Nanobody recognition of an ImmA/IrrE family metallo-endopeptidase

A methionine, the second of an adjacent pair on one helix, marks this site on an ImmA/IrrE family metallo-endopeptidase from Microbacteriaceae. Its flexible, nonpolar side chain belongs to a surface that also includes an acidic strand and a tail bearing phenylalanines and arginines. All structures and binding outcomes described here were computed from modelled interfaces, and none was measured.

Target sequence: MAGRVDQAALKLLDDRGIPESLSMMDLQRRLQDITGRDLEYYVASNLEGKEIHGVWGSDLEQNVDMVYCPPGNPTVQYFIIQHEHGHMIASPNGAGKNIGANPEIVELLGTAIPLGRRLDFTFQHSDFSAEEERLAEMVGAELAVRVLRYEKGRGKDFQFGRVFER

Starting nanobody: QVQLVESGGGLVQPGGRLRLSCAASGFTGNTYDAQWYRQSPGTERELVAAISPRGWKIDYGDSVKGRFTISRDNAKTTVYLEMNSLKPEDTATYYCSASVVFEQYWGRGTQVTVSS

This is the structural model for those sequences.
Amino acid sequence: MAGRVDQAALKLLDDRGIPESLSMMDLQRRLQDITGRDLEYYVASNLEGKEIHGVWGSDLEQNVDMVYCPPGNPTVQYFIIQHEHGHMIASPNGAGKNIGANPEIVELLGTAIPLGRRLDFTFQHSDFSAEEERLAEMVGAELAVRVLRYEKGRGKDFQFGRVFER
Amino acid sequence: QVQLVESGGGLVQPGGRLRLSCAASGFTGNTYDAQWYRQSPGTERELVAAISPRGWKIDYGDSVKGRFTISRDNAKTTVYLEMNSLKPEDTATYYCSASVVFEQYWGRGTQVTVSS
């Protein structure tokens, strides 16, 4: 699939200054520079088997983005996270909707969200159009290639951090 | 280059206390989860405590819950383990660990020995 959508994803990444080969840690840093927020990652067992595979939310009070993925195969987790990174590249301020604290998402992530923080959270439930999801998928796929290009040069297998798995 | 350096281990009597420190360098900001693990000879390495980048999520191993406290000072890029009410079964090599998404880094460890 090397059409205009692919070239739009490449142009967007070039405009954001994302190199063609980079580590995941460097990508994380660059995403933080693009959004102006810290970026944290979590494994949320409540996502296992759900239609929602990944969640990107923001706590604007604490100036932090949070990306959640289900437990399981690290390769699957990698691509889920890169899809959410695609949204952050394409729409760093979110989907343009401020839904506030979404009770369904809060309940879905309940065990992954620290107690006493729910009143300060602002989650941006993913309410992207089909076109926005397609763009995020294409951007995320290209990010995945660029990080794999760097990591293959080092012979590493991907393994997500396990501290917060359920 | 990421580096984790533990300090603060030593010999202590039962019921005593110790504070372990883990100096972290080479990370891009405060983007890592931090953990303490321990290992006694002939056993598998076990999780002691873990803390998320901002301290929002903290986990403890069942055997240390209520006695140990993990914390971090992000301005000093240092992770701590306060160990109280130490028991002989806490004797182990304690390792600092840090996770950045698909990377896990380890320190060389510091020995804690609890005996009379």

Residues are numbered sequentially along each chain, without an antibody numbering scheme. Each round mutated the best design so far, termed the template. Mutations always refer to the binder.

1. The first round combined T31S in CDR1 with P53S in CDR2. T31 had a backbone hydrogen bond to target Q28, and P53 lay against target E40. Predicted binding fell relative to the template. The variant could not be placed reliably, so any role for the lost methyl group or proline rigidity remained conjecture.

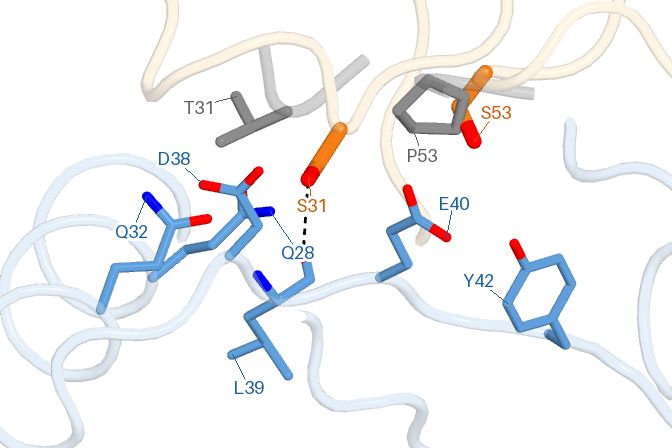
T31S and P53S near target Q28, Q32 and E40, with old side chains in gray, new ones in orange and target residues in blue. Throughout, dashed lines are the polar contacts of just the one model drawn; a bond that most other predictions lack is treated as absent in the text.

2. P53R and D59I replaced the proline beside target E40 and an aspartate that grazed target F164. Compared with the template, the variant showed a predicted loss of affinity. No dependable pose emerged. Both variants lacking P53 had fared poorly, although neither isolated it.

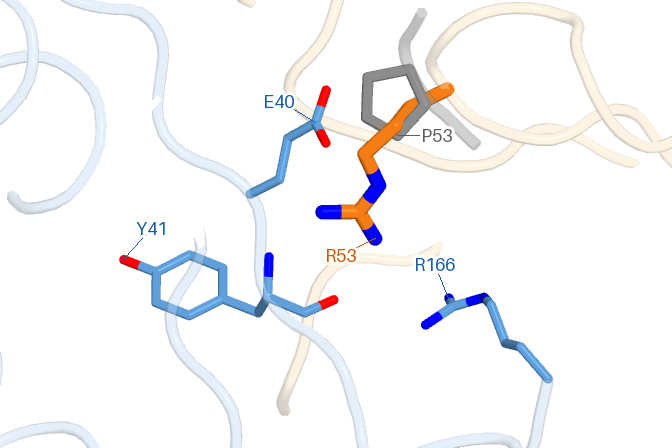
P53R with target E40, Y41 and R166.

3. F27Y, R54G and W56Y came together. F27 brushed target M25, R54 formed salt bridges with target D38 and E40, and W56 rested on target Q62, V64, P114 and R117. The variant was predicted to bind less strongly than the template. Its placement was uncertain, but removing the cation that faced the acidic strand and shrinking the neighboring ring were plausible costs.

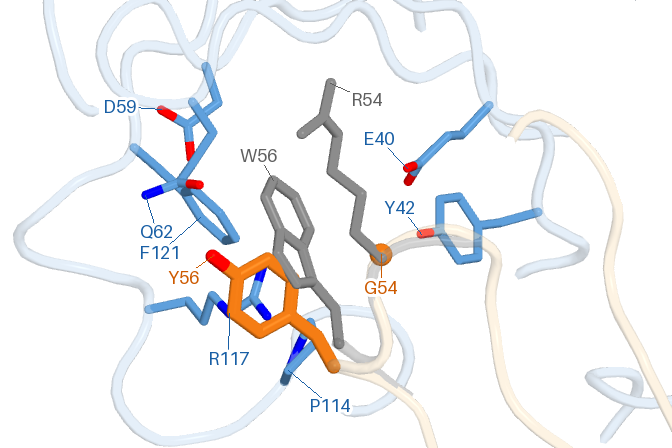
W56Y and R54G laid onto the earlier pose, with target E40, Y42, Q62, P114 and R117.

4. This round introduced G26A, D59Y and F102M. G26 and D59 made marginal contact with target M25 and F164, respectively, while F102 in CDR3 sat among target M24, Y78, I81, F158 and F160. Modelled recognition improved greatly, and the variant became the template. M102 kept those hydrophobic partners and added backbone hydrogen bonds to target Q159 and F160, perhaps because a flexible side chain let the loop settle. The A26 backbone bonded to target R29, binder N30 engaged target M25, and Y59 still only grazed target F164. No single mutation could be credited.

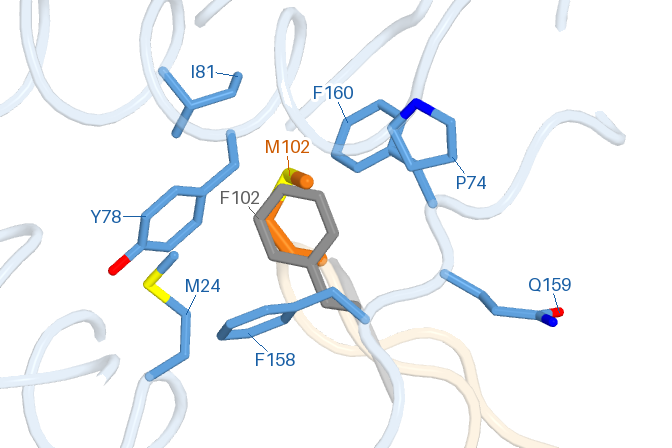
F102M among target M24, Y78, I81, F158, Q159 and F160.

5. G29R added a side chain to a CDR1 residue whose backbone bonded to target Q32. The predicted result was a gain, and the mutation was carried forward. The arginine kept that bond and packed against target R29 despite their like charges. Elsewhere, binder D33 and V101 gained a salt bridge and a backbone hydrogen bond, respectively, with target R162. The added contacts apparently outweighed any repulsion.

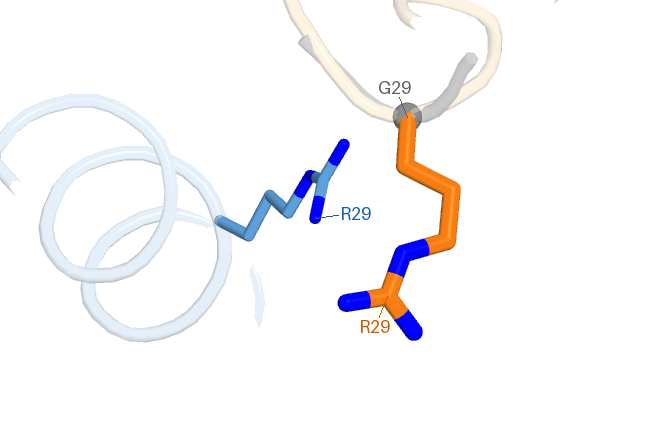
G29R beside target R29.

6. A26G and N30S altered CDR1. The A26 backbone had bonded to target R29, and N30 both packed against and hydrogen-bonded to target M25, Q28 and R29. Predicted binding dropped far below that of the template. Neither new residue held a steady contact, and binder D33 lost its salt bridge, suggesting that the disturbance spread along the loop.

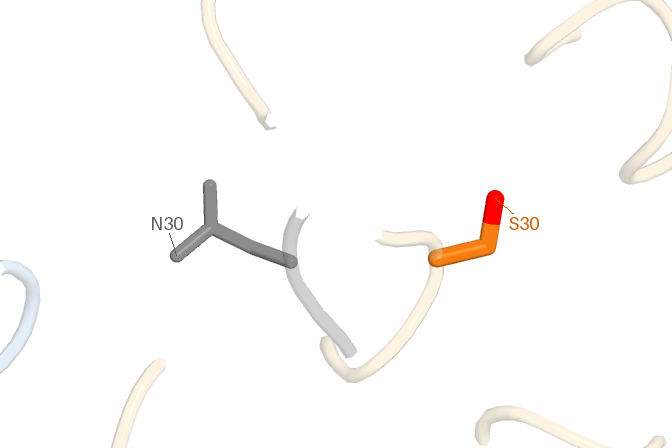
N30S with the old binder laid onto the new pose and no target residue close enough to be drawn.

7. A26G was then made alone, at the residue bonded through its backbone to target R29. Against the template, it showed a large loss of predicted affinity and yielded no trustworthy pose. Glycine can form the same backbone bond, so the methyl group may have restrained the loop in this particular background.

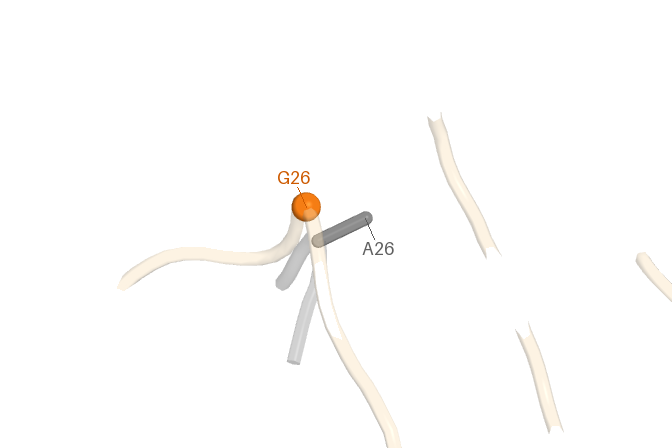
A26G, with no target residue close enough to be drawn.

8. N30S was combined with Y59D and M102F. N30 held target M25, Q28 and R29, Y59 skimmed target F164, and M102 now lay against target Q77, Y78, I81 and F160. The variant was expected to bind less strongly than the template. S30 retained only a hydrogen bond to target R29, and D59 had no steady partner. F102 kept the methionine's contacts and added target V163, which made the thinner CDR1 contact the more visible explanation.

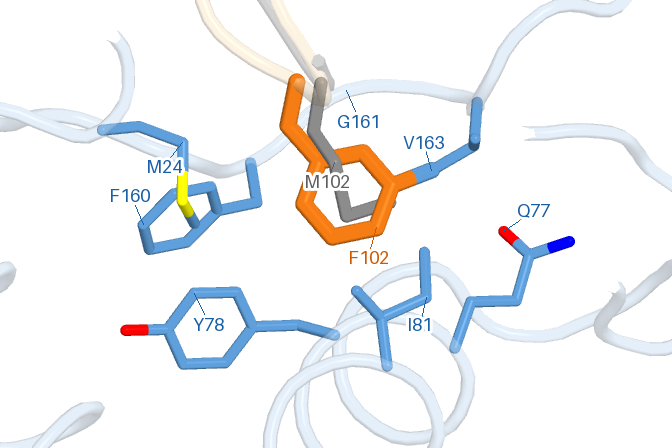
M102F among target Q77, Y78, I81, F160 and V163.

9. N30L and Y105H replaced the asparagine bonded to target M25, Q28 and R29 and a CDR3 tyrosine resting on target M25. Modelled recognition was poorer than with the template. Leucine preserved the packing but could not supply the amide's hydrogen bonds, while histidine scarcely reached the methionine. Either change could have contributed.

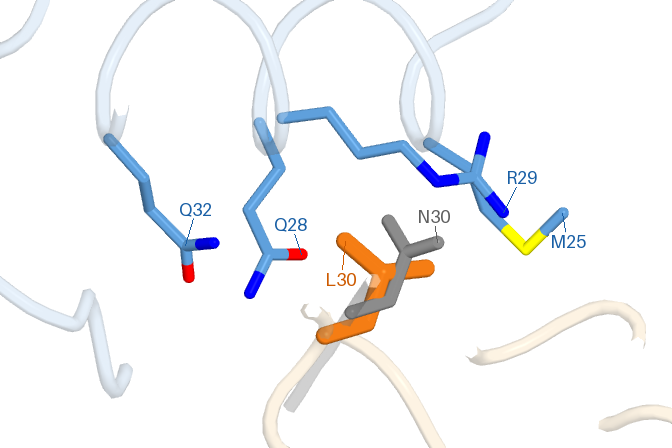
N30L against target M25, Q28, R29 and Q32.

10. N30S by itself changed the residue contacting target M25, Q28 and R29. The computed outcome was a large loss. Serine kept only a hydrogen bond to target R29, and binder D33 and V101 lost their bonds to target R162. Considered with the leucine variant, this suggested that the pose needed both the reach and the polarity of asparagine.

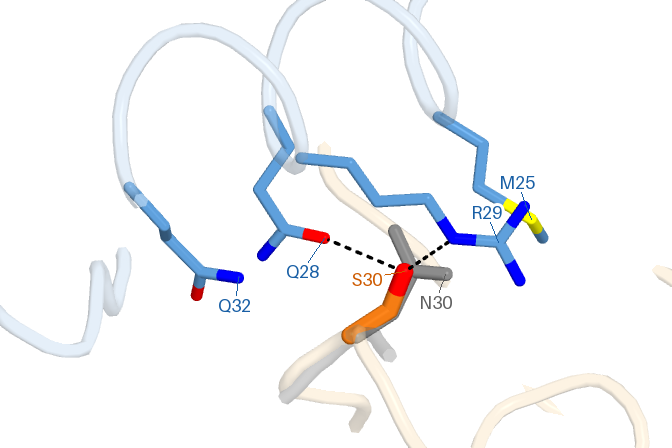
N30S with target M25, Q28, R29 and Q32.

11. R29Y, K57H and I58V were introduced together. Binder R29 contacted target R29 and Q32, K57 lay on target P114 and F164, and I58 was at the edge of target F164. Predicted binding fell sharply against the template. Two long cationic side chains had been exchanged for rings, but without a credible pose the cause could not be located.

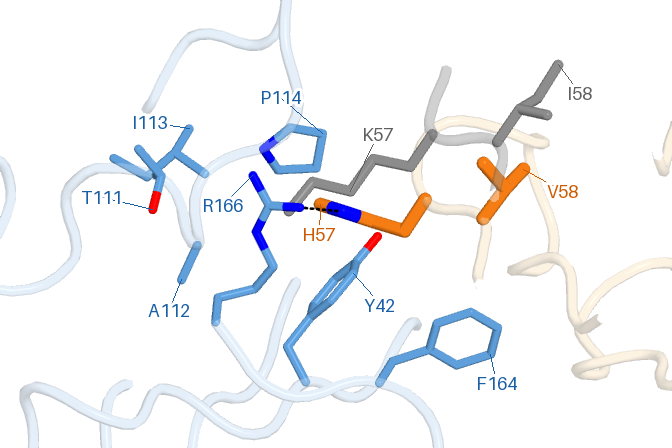
K57H and I58V near target Y42, P114, F164 and R166.

12. A50D and M102N changed an alanine against target V163 and F164 and the methionine against target Q77, Y78, I81 and F160. Relative to the template, the variant showed a large predicted loss of affinity. The model found no reliable arrangement. Both mutations put polar groups against largely nonpolar surfaces, where shedding water would probably be costly.

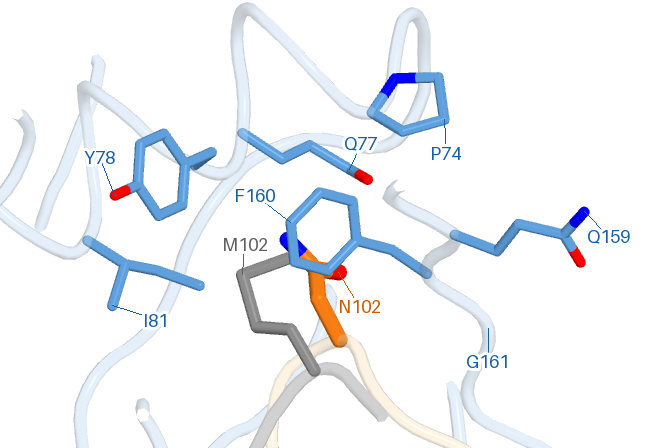
M102N laid onto the earlier pose, with target Q77, Y78, I81 and F160.

13. A26G was paired with Y59D. A26 had its backbone bond to target R29, and Y59 lightly touched target F164. The variant was predicted to bind more strongly and became the template. The pose shifted: G26 had no steady contact, D59 packed against target R166, and binder R29 left its like-charged neighbor for target Q32, D33 and D38. Since A26G alone had been harmful, its effect appeared to depend on position 59, perhaps through the better charge pairing of the new pose.

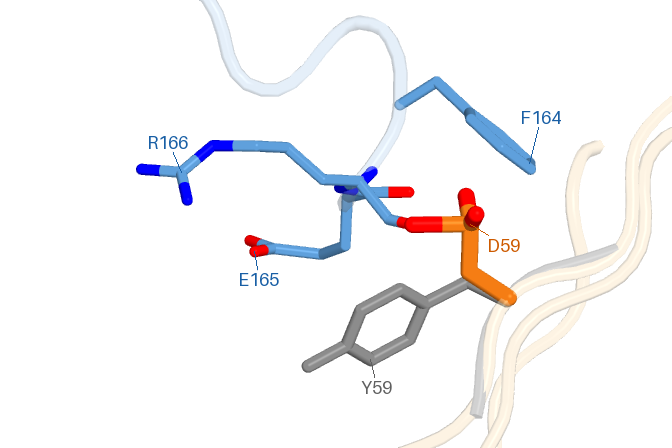
Y59D with the old binder laid onto the new pose, beside target F164, E165 and R166.

14. R29K changed the arginine that now packed on target Q32 and formed salt bridges with target D33 and D38. Modelled recognition was far poorer than with the template. The pose moved again, lysine only brushed target R29, and binder T31 lost hydrogen bonds to target Q28 and Q32. Charge alone seemed insufficient, possibly because arginine's broad guanidinium group was needed to span the two carboxylates.

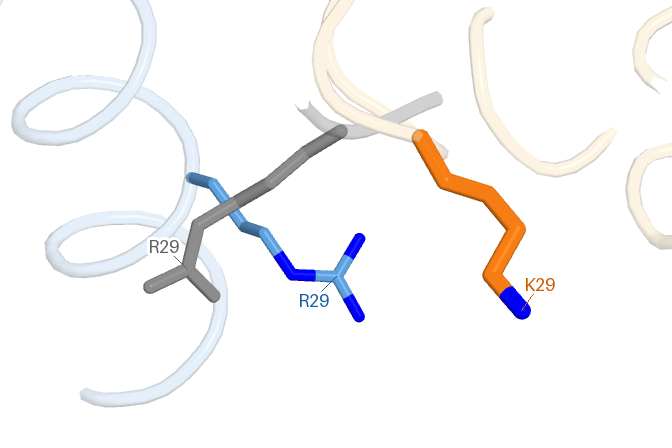
R29K with the old binder laid onto the new pose, near target R29.

15. A50P and S99F replaced an alanine against target F164 and a serine just touching target R162. The prediction was a large loss, with no convincing pose. Proline may have distorted the binder's strand, or phenylalanine may have crowded the target's tail.

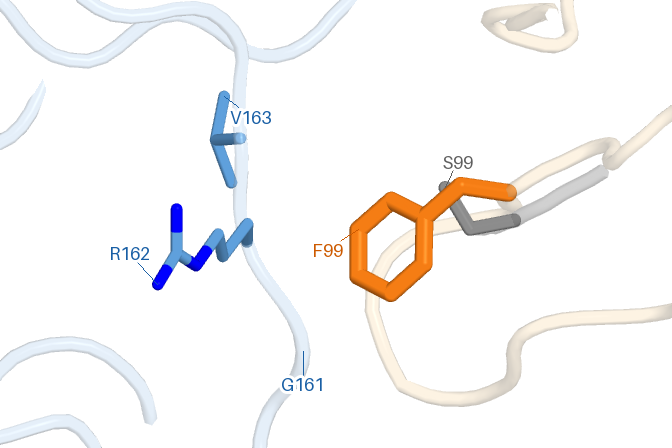
S99F near target G161, R162 and V163.

16. I51M and Y105K altered an isoleucine that grazed target F164 and the tyrosine on target M25. Predicted binding rose above that of the template, and both mutations were kept. M51 made no steady contact, while K105 still packed on target M25, presumably through its aliphatic stem. Binder E103 also moved onto that methionine, R54 gained a hydrogen bond to target Q62, and W56 reached target Y42. These adjustments may explain the gain, which could not be assigned to either mutation.

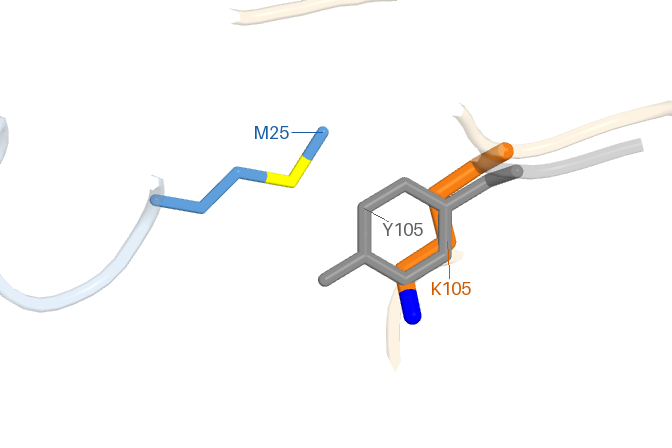
Y105K against target M25.

The round 16 design was the best overall, differing from the start by G29R, I51M, F102M and Y105K. Its interface was modelled with confidence, and its predicted binding was far better than that of the starting nanobody.

Final sequence: QVQLVESGGGLVQPGGRLRLSCAASGFTRNTYDAQWYRQSPGTERELVAAMSPRGWKIDYGDSVKGRFTISRDNAKTTVYLEMNSLKPEDTATYYCSASVVMEQKWGRGTQVTVSS

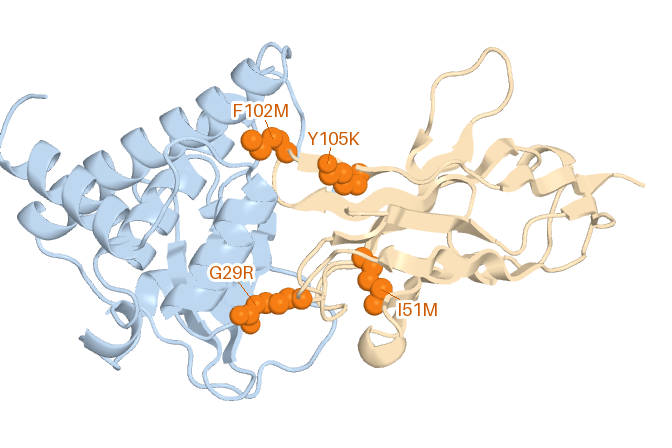
The final complex, with the target in pale blue, the binder in pale orange and side chains that differ from the start as orange spheres.

The predictions favored a binder that combined hydrophobic packing with matched charges. Target M25 was covered by binder F27, V100, E103 and K105, while binder V101 and M102 supplied nonpolar side chains to the patch formed by target M24, Y78, I81 and nearby phenylalanines. Arginines at binder positions 29 and 54 met target D33, D38 and E40, with the former best supported by single mutations. Binder T31 hydrogen-bonded to target Q28 and Q32, the large ring of binder W56 covered target Y42, V64 and M66, and binder D33 and D59 faced target R166.

The predictions disfavored lysine at binder position 29 and, in the earlier pose, serine at 30. Combined mutations also cautioned against replacing P53, trimming R54 and W56, placing polar groups at 50 and 102, or introducing proline at 50 with a bulky residue at 99. Preferences at 26 and 59 appeared coupled and were best judged together.